# Substitutions in a nanobody against FliW

The target is FliW, a flagellar assembly factor from an unclassified Clostridium. The site lies mostly in loops, with a few helix and strand residues.

Target sequence: MKFKTEINGVIDFDEKDVIVFKHGLPGFENLNKFVLMELDEYSPFKILHSIEDKNVGMVTISPFHVMGDYEIDLSNNVIEELNIDNAEDVLVLSTVTLNNQVSKFTTNLRAPIIVNLKNNLGYQIILDEEKYSIKHSLNKE

Starting nanobody (VHH) sequence: QVQLQESGGGLVQPGGSLRLSCAASGSFFEYYVMGWYRQPPGKQREWVATISTRGKTDYADSVKGRFAISRDNAKNTVYLQMNDLKPEDTAVYYCNADVLGVQSWGQGTQVTVSS

Backbone model:
């Protein structure tokens, strides 16, 4: 299947790769279907792109790549909503805010996106604001 | 601010070899797609070689088989090994760092191939 994006080219995807956010994402509550695009040249970055709106895509990175001691505790509600059986089936993504200076790239460690890889259900959660920043620098400490 | 510093340029005879180095400041090197460009006398800057964050290389046709790009992430350094140099390789060589289309450039190093 193919989906033409405004700025990220054409996405070639299988129906089984569609990630479903039953409640949408914050700020995009009416968008439910996304795909995760690999950016081979720019690993470890990936794009989470809507297949319902050509203008909606977000750059993401694993928060574990950015912060080695990053941890999340999923509430029972999230576990039930996503039907999570095993922690190894969970993919965690943090959105990246770009800047015209690479040293100013930030990632939102406080609001990660959770995906169950077994069923491709997704949900964005909010973590403790004292522990995790919404504008965490991509610099290594 | 990321800063890029090229070195290793100079004068060499045709058929000779040079190794260019580009040292990157800061802690962002693992995110950079690194590249080399060159500007021959009287011409526009042209792409030479690129190395991805995972080490995948690509080359302009004019340098394939003669040039090799590599990176050392522990030293925040990218290299260009230039072999079998020809007079048409004479140029100012520029290091480039690219993350998701956001680019930074070095000051350049002169390479001159002359008998």
């Amino acid at each position: 299947m193919k989906f033409k994006t405004e700025i990220n080219g054409v996405i070639d995807f299988d129906e089984k790769d569609v990630i479903v956010f039953k409640h949408g994402l914050p700020g995009f509550e009416n968008l439910n279907k996304f795909v995760l695009m690999e950016l081979d040249e720019y690993s470890p970055f990936k794009i989470l792109h809507s297949i319902e709106d050509k203008n909606v895509g977000m750059v993401t990175i694993s928060p574990f790549h950015v912060m080695g001691d990053y941890e999340i505790d999923l509430s029972n509600n999230v576990i039930e909503e996503l039907n999570i059986d095993n922690a190894e089936d969970v993919l965690v993504l943090s959105t990246v805010t770009l800047n015209n200076q690479v040293s100013k790239f930030t990632t939102n460690l406080r609001a990660p996106i959770i995906v169950n890889l077994k069923n491709n259900l997704g949900y964005q959660i909010i973590l403790d604001e004292e522990k995790y920043s919404i504008k965490h620098s991509l610099n290594k400490e | 601010q990321v800063q890029l510093q090229e070195s290793g340029g100079g004068l060499v005879q045709p058929g000779g070899s040079l190794r260019l180095s580009c040292a990157a400041s800061g802690s962002f090197f693992e995110y950079y797609v690194m590249g080399w460009y060159r500007q021959p006398p009287g011409k526009q800057r042209e792409w030479v070689a690129t190395i991805s964050t995972r080490g995948k290389t690509d080359y302009a046709d004019s340098v394939k088989g003669r040039f090799a790009i590599s990176r050392d992430n522990a030293k925040n350094t990218v290299y260009l090994q230039m072999n079998d140099l020809k007079p048409e390789d004479t140029a100012v060589y520029y290091c480039n760092a690219d993350v998701l289309g956001v680019q930074s450039w070095g000051q350049g190093t002169q390479v001159t191939v002359s008998s």

Numbering runs sequentially along each chain, without an antibody scheme. The target offers nonpolar side chains (Phe45, Val102, Phe105, Leu138) alongside polar groups (Glu41, Tyr42, Ser43, His65), which the binder meets mainly through its three CDR loops.

None of these binders has been made or tested, so all structures and binding effects are predictions. Each variant is built on and compared with the baseline, the best design so far.

## Y31Q/L100I

Q: Is Y31Q/L100I likely to harm binding?

A: Yes, it is predicted to be very harmful. In the baseline, binder Tyr31 in CDR1 lies against target Pro44, Phe45, Ile61 and His65, and binder Leu100 in CDR3 against target Tyr42 and Phe45. The variant cannot be placed reliably. Losing the aromatic ring may matter, but the two effects cannot be separated.

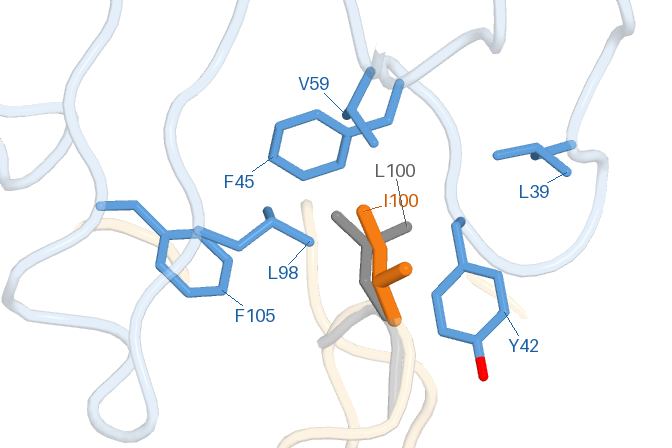
L100I is shown with the old side chain gray, the new one orange, and target residues including Tyr42 and Phe45 blue. Only one of the repeated predictions is pictured each time, with dashes for its possible hydrogen bonds; the description keeps to bonds found in a majority of the models.

## T53H/L100M

Q: Does T53H/L100M leave binding intact?

A: No, it impairs predicted binding. Binder Thr53 in CDR2 touches target Tyr42 and hydrogen-bonds to the target Ser43 backbone. Histidine is bulkier, and methionine is more flexible than the leucine it replaces, but without a dependable pose the cause stays open.

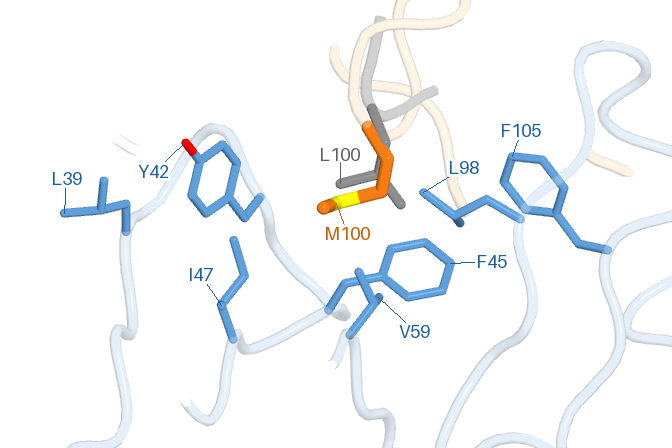
L100M is shown with target Tyr42, Phe45 and Phe105.

## S27V/V102L

Q: Is the S27V/V102L variant a better binder than the baseline?

A: No, it is predicted to be poorer. Binder Ser27 in CDR1 hydrogen-bonds to the target Lys140 backbone, which a valine side chain cannot do. Binder Val102 in CDR3 rests on target Asn100, Val102 and Phe105. The variant's placement is too uncertain to show how leucine fits.

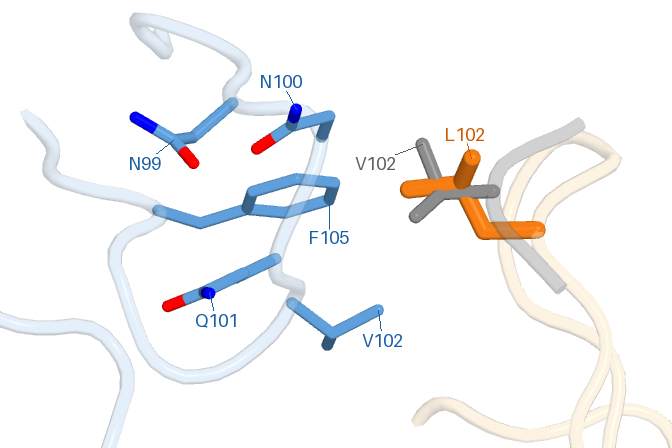
Binder V102L is shown with target Asn100, Val102 and Phe105.

## L100M/G101R

Q: Is L100M/G101R neutral for binding?

A: No, it is computed to be detrimental. Binder Gly101 in CDR3 only grazes target Tyr42, and arginine adds bulk and charge there. No reliable pose emerges. Both variants containing L100M fare worse, though neither isolates it.

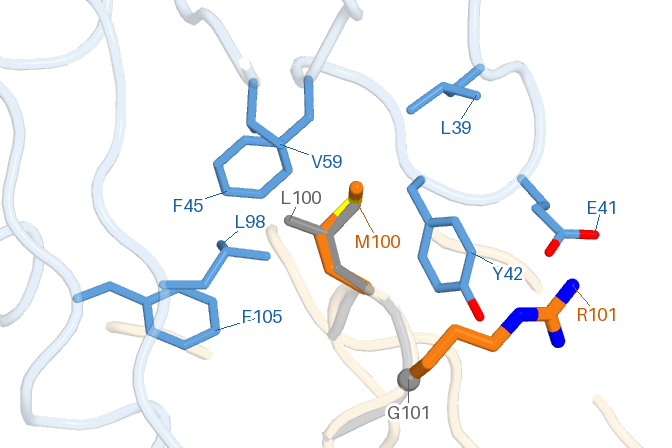
L100M/G101R is shown with target Glu41, Tyr42 and Phe45.

## V99A

Q: Which direction does binding move with V99A?

A: Sharply upward in the prediction, and this variant becomes the baseline. Binder Val99 in CDR3 contacts target Phe45, Val102 and Phe105, whereas alanine keeps only target Val102. Lost contacts alone do not explain a gain. Perhaps valine crowds this spot and alanine lets the neighboring loops settle.

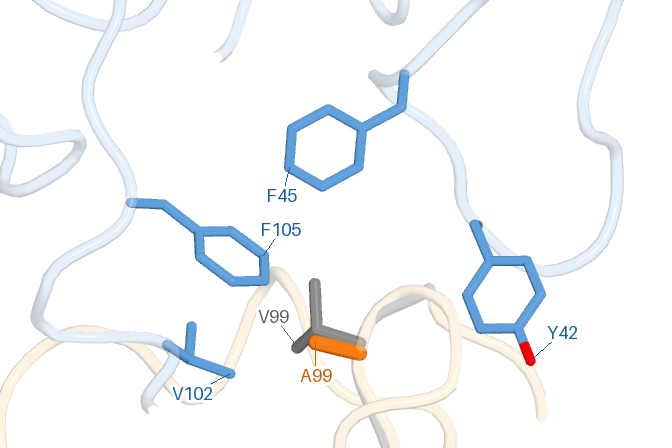
V99A is shown with target Phe45, Val102 and Phe105.

## R54I

Q: How would R54I change engagement with the target?

A: Modelled engagement is about the same, so the baseline stays. Binder Arg54 in CDR2 leans on target Ser43, while isoleucine just brushes target Asp40 and Ser43. The positive charge appears dispensable.

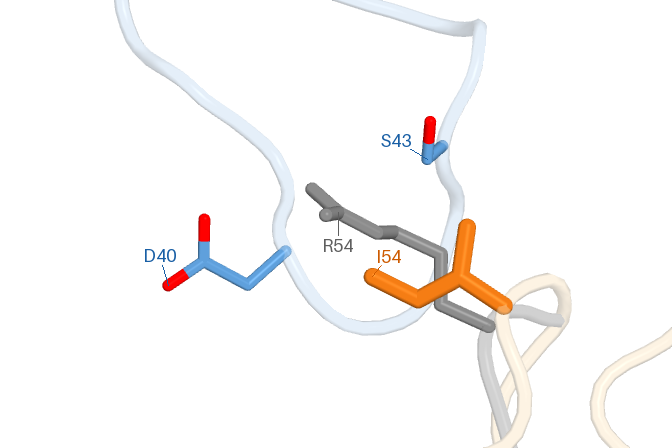
R54I is shown with target Asp40 and Ser43.

## Y31R

Q: Is Y31R likely to harm binding?

A: Yes, the predicted harm is large. In this baseline, binder Tyr31 adds packing and a backbone hydrogen bond at target Leu138 to its earlier contacts. Arginine yields no trustworthy pose. A flexible, charged chain probably suits this largely nonpolar patch poorly.

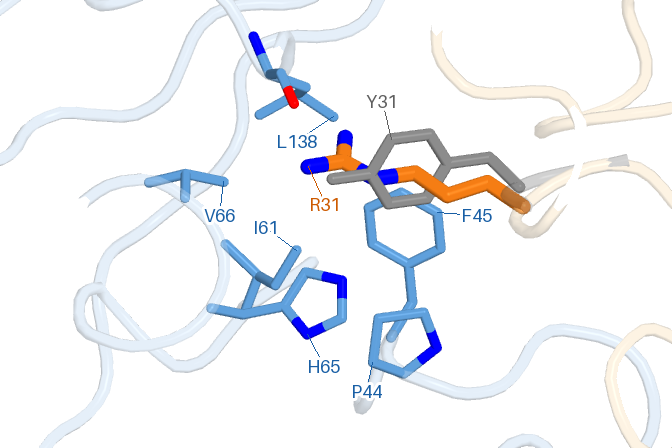
Y31R is laid onto the earlier design's pose, with target Pro44, Phe45, His65 and Leu138.

## Y32G

Q: Does Y32G leave binding intact?

A: No, it severely impairs predicted binding. Binder Tyr32 in CDR1 rests on target Val102, while glycine makes no lasting contact. Binder Phe28 also loses target Ser103, Leu138 and Asn139, suggesting that the tyrosine helps hold CDR1 in shape.

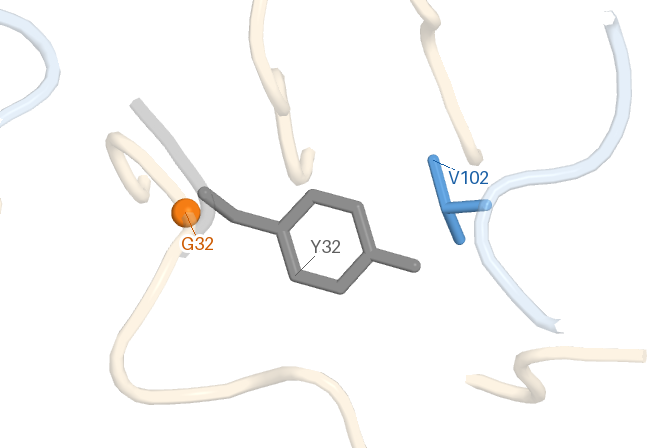
Y32G is shown with target Val102.

## V102N

Q: Does V102N make a better binder than the baseline?

A: No, a poorer one is predicted. Binder Asn102 keeps target Asn100 and gains a hydrogen bond to the target Asn99 backbone, but loses target Val102 and Phe105. That nonpolar packing seems worth more than the new bond, even with binder Tyr31 now reaching target Val102.

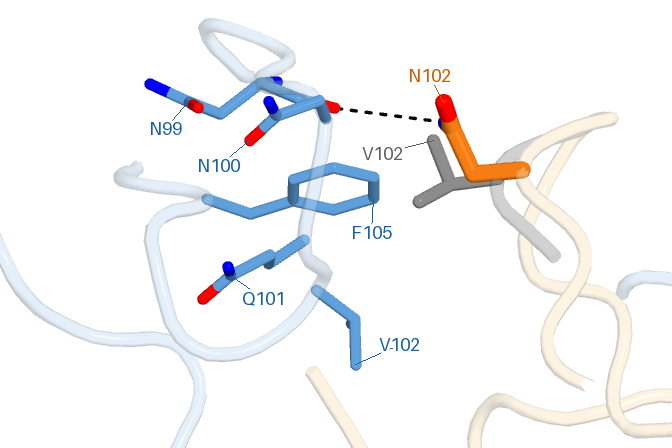
Binder V102N is shown with target Asn99, Asn100 and Phe105.

## T53R

Q: Is T53R neutral for binding?

A: No, it is computed to be highly detrimental. In this baseline, binder Thr53 hydrogen-bonds to the backbone of target Glu41 and Ser43 and touches target Tyr42. The variant has no convincing placement, possibly because arginine is too long for such a close fit.

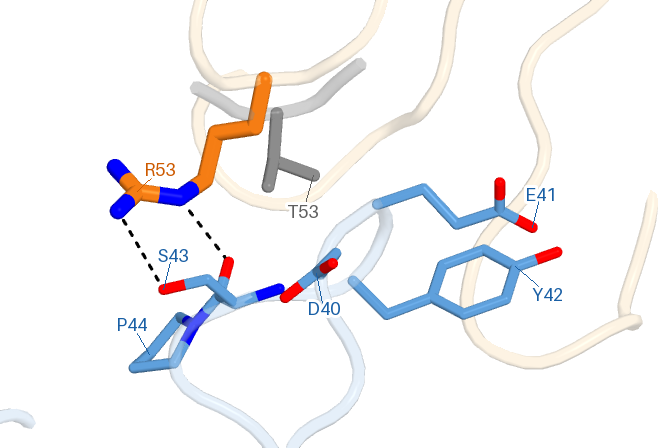
T53R is shown with target Glu41, Tyr42 and Ser43.

## Y31W/G101D

Q: Which direction does binding move with Y31W/G101D?

A: Steeply downward in the prediction, with no reliable pose. Tryptophan is larger than binder Tyr31 and lacks its hydroxyl, while aspartate puts charge near target Tyr42 and may restrict CDR3. Either could be responsible.

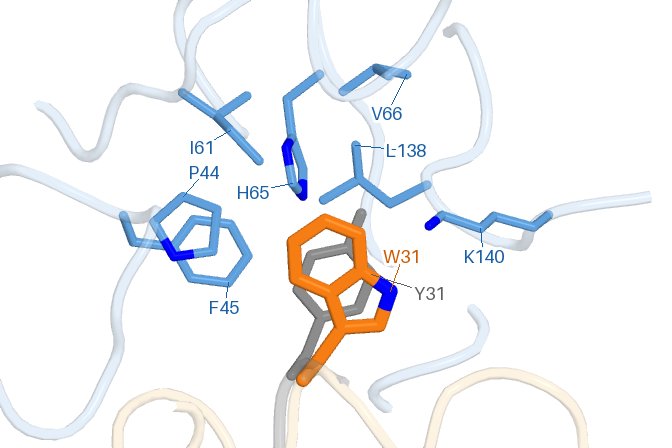
Y31W is shown with target Phe45, His65 and Leu138.

## F28Q/Y31F

Q: How would F28Q/Y31F change engagement with the target?

A: It weakens modelled engagement. Binder Phe31 preserves the ring contacts but loses the hydrogen bond to target Leu138. In CDR1, binder Gln28 gives up packing on that leucine and bonds to target Asn139, while binder Ser27 shifts from target Asn139 to Lys140. Both substitutions take something from target Leu138, which may explain the decline.

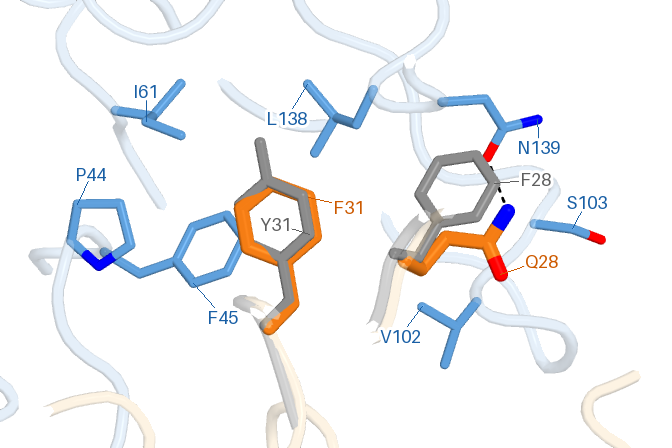
F28Q/Y31F is shown with target Phe45, Leu138 and Asn139.

## G101M

Q: Is G101M likely to harm binding?

A: Yes, harm is predicted. Like glycine, methionine only skims target Tyr42, so the contacts offer no explanation. CDR3 may need glycine's backbone freedom.

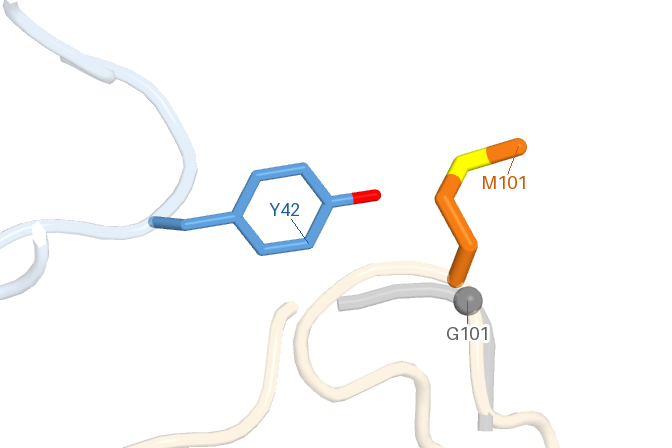
G101M is shown with target Tyr42.

## S52N

Q: Does S52N leave binding intact?

A: No, it is expected to impair binding. Binder residue 52 in CDR2 touches target Glu41 either way, but binder Tyr31 loses its hydrogen bond to target Leu138. The larger side chain may shift how the binder sits.

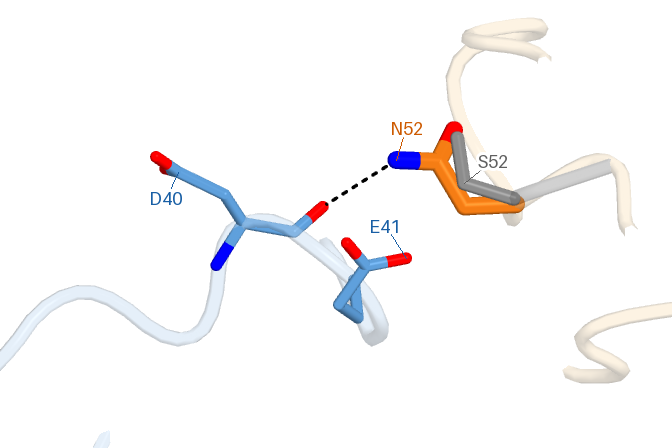
S52N is shown with target Asp40 and Glu41.

## F28N/A99V

Q: Is the F28N/A99V variant a better binder than the baseline?

A: No, it is predicted to be far poorer. Binder Asn28 bonds to target Asn139 but loses target Val102, Ser103 and Leu138. Binder Ser27 again shifts to target Lys140, and binder Tyr31 loses its hydrogen bond. Binder Val99 regains its old contacts, undoing a favorable substitution, so F28N is unlikely to be the sole cause.

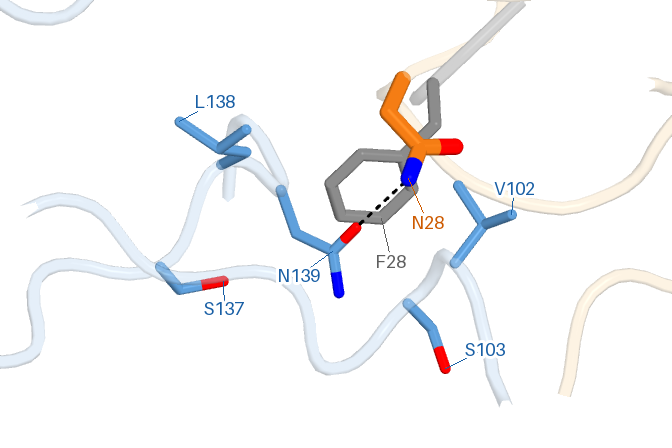
F28N is shown with target Val102, Leu138 and Asn139.

## R54G/V102F

Q: Is R54G/V102F neutral for binding?

A: No, it is predicted to be beneficial, and both substitutions are kept. Binder Gly54 lets go of target Ser43. Binder Phe102 trades target Val102 for Leu98 and Asn99, retaining target Asn100 and Phe105. Binder Tyr31 gains target Val102, and binder Leu100 gains target Phe105. Broader packing is a plausible reason, though neither substitution is tried alone.

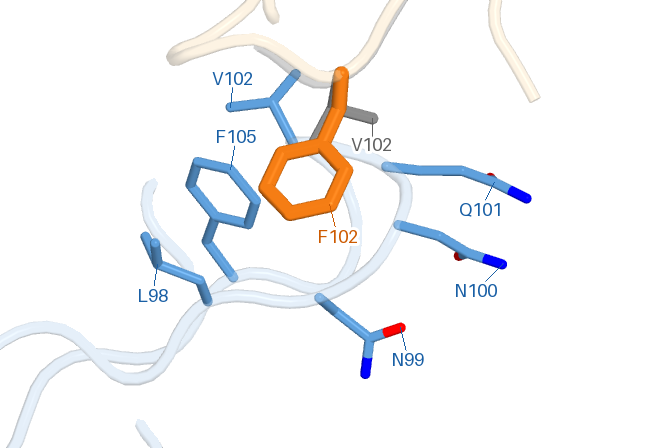
Binder V102F is shown with target Leu98, Asn99, Asn100 and Phe105.

## What FliW wants from a binder

The best design overall is R54G/V99A/V102F. It is predicted to bind far better than the start, with moderate confidence in its modelled interface.

Final sequence: QVQLQESGGGLVQPGGSLRLSCAASGSFFEYYVMGWYRQPPGKQREWVATISTGGKTDYADSVKGRFAISRDNAKNTVYLQMNDLKPEDTAVYYCNADALGFQSWGQGTQVTVSS

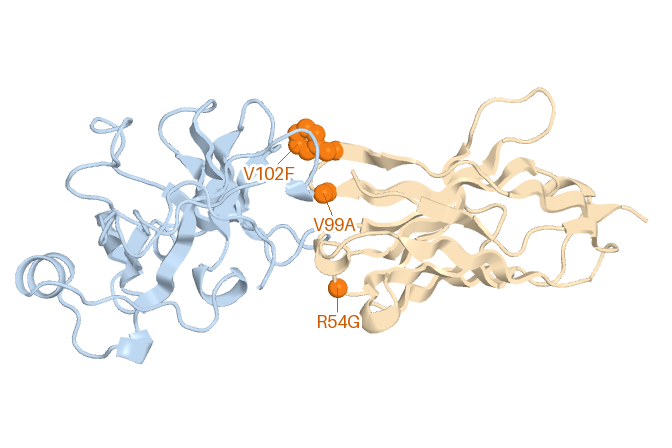
The final complex is shown with the target pale blue, the binder pale orange and the R54G/V99A/V102F substitutions as orange spheres.

In binder CDR1, the predictions favor aromatic side chains: Tyr31 for packing and a hydrogen bond to the target backbone, Tyr32 apparently for loop support, and, less certainly, Phe28. In CDR2 they favor small, polar Ser52 and Thr53, while position 54 seems tolerant. In CDR3 they favor small Ala99, Gly101 and a nonpolar residue at 102, with phenylalanine faring well alongside R54G. Binder Asp98 and Leu100 both meet target Tyr42, although the first is never varied and the second never alone.

The predictions argue against arginine at binder position 31, glycine at 32, extra bulk at 52, 53, 99 or 101, and trading nonpolar packing for a hydrogen bond at 102 or, probably, at 28.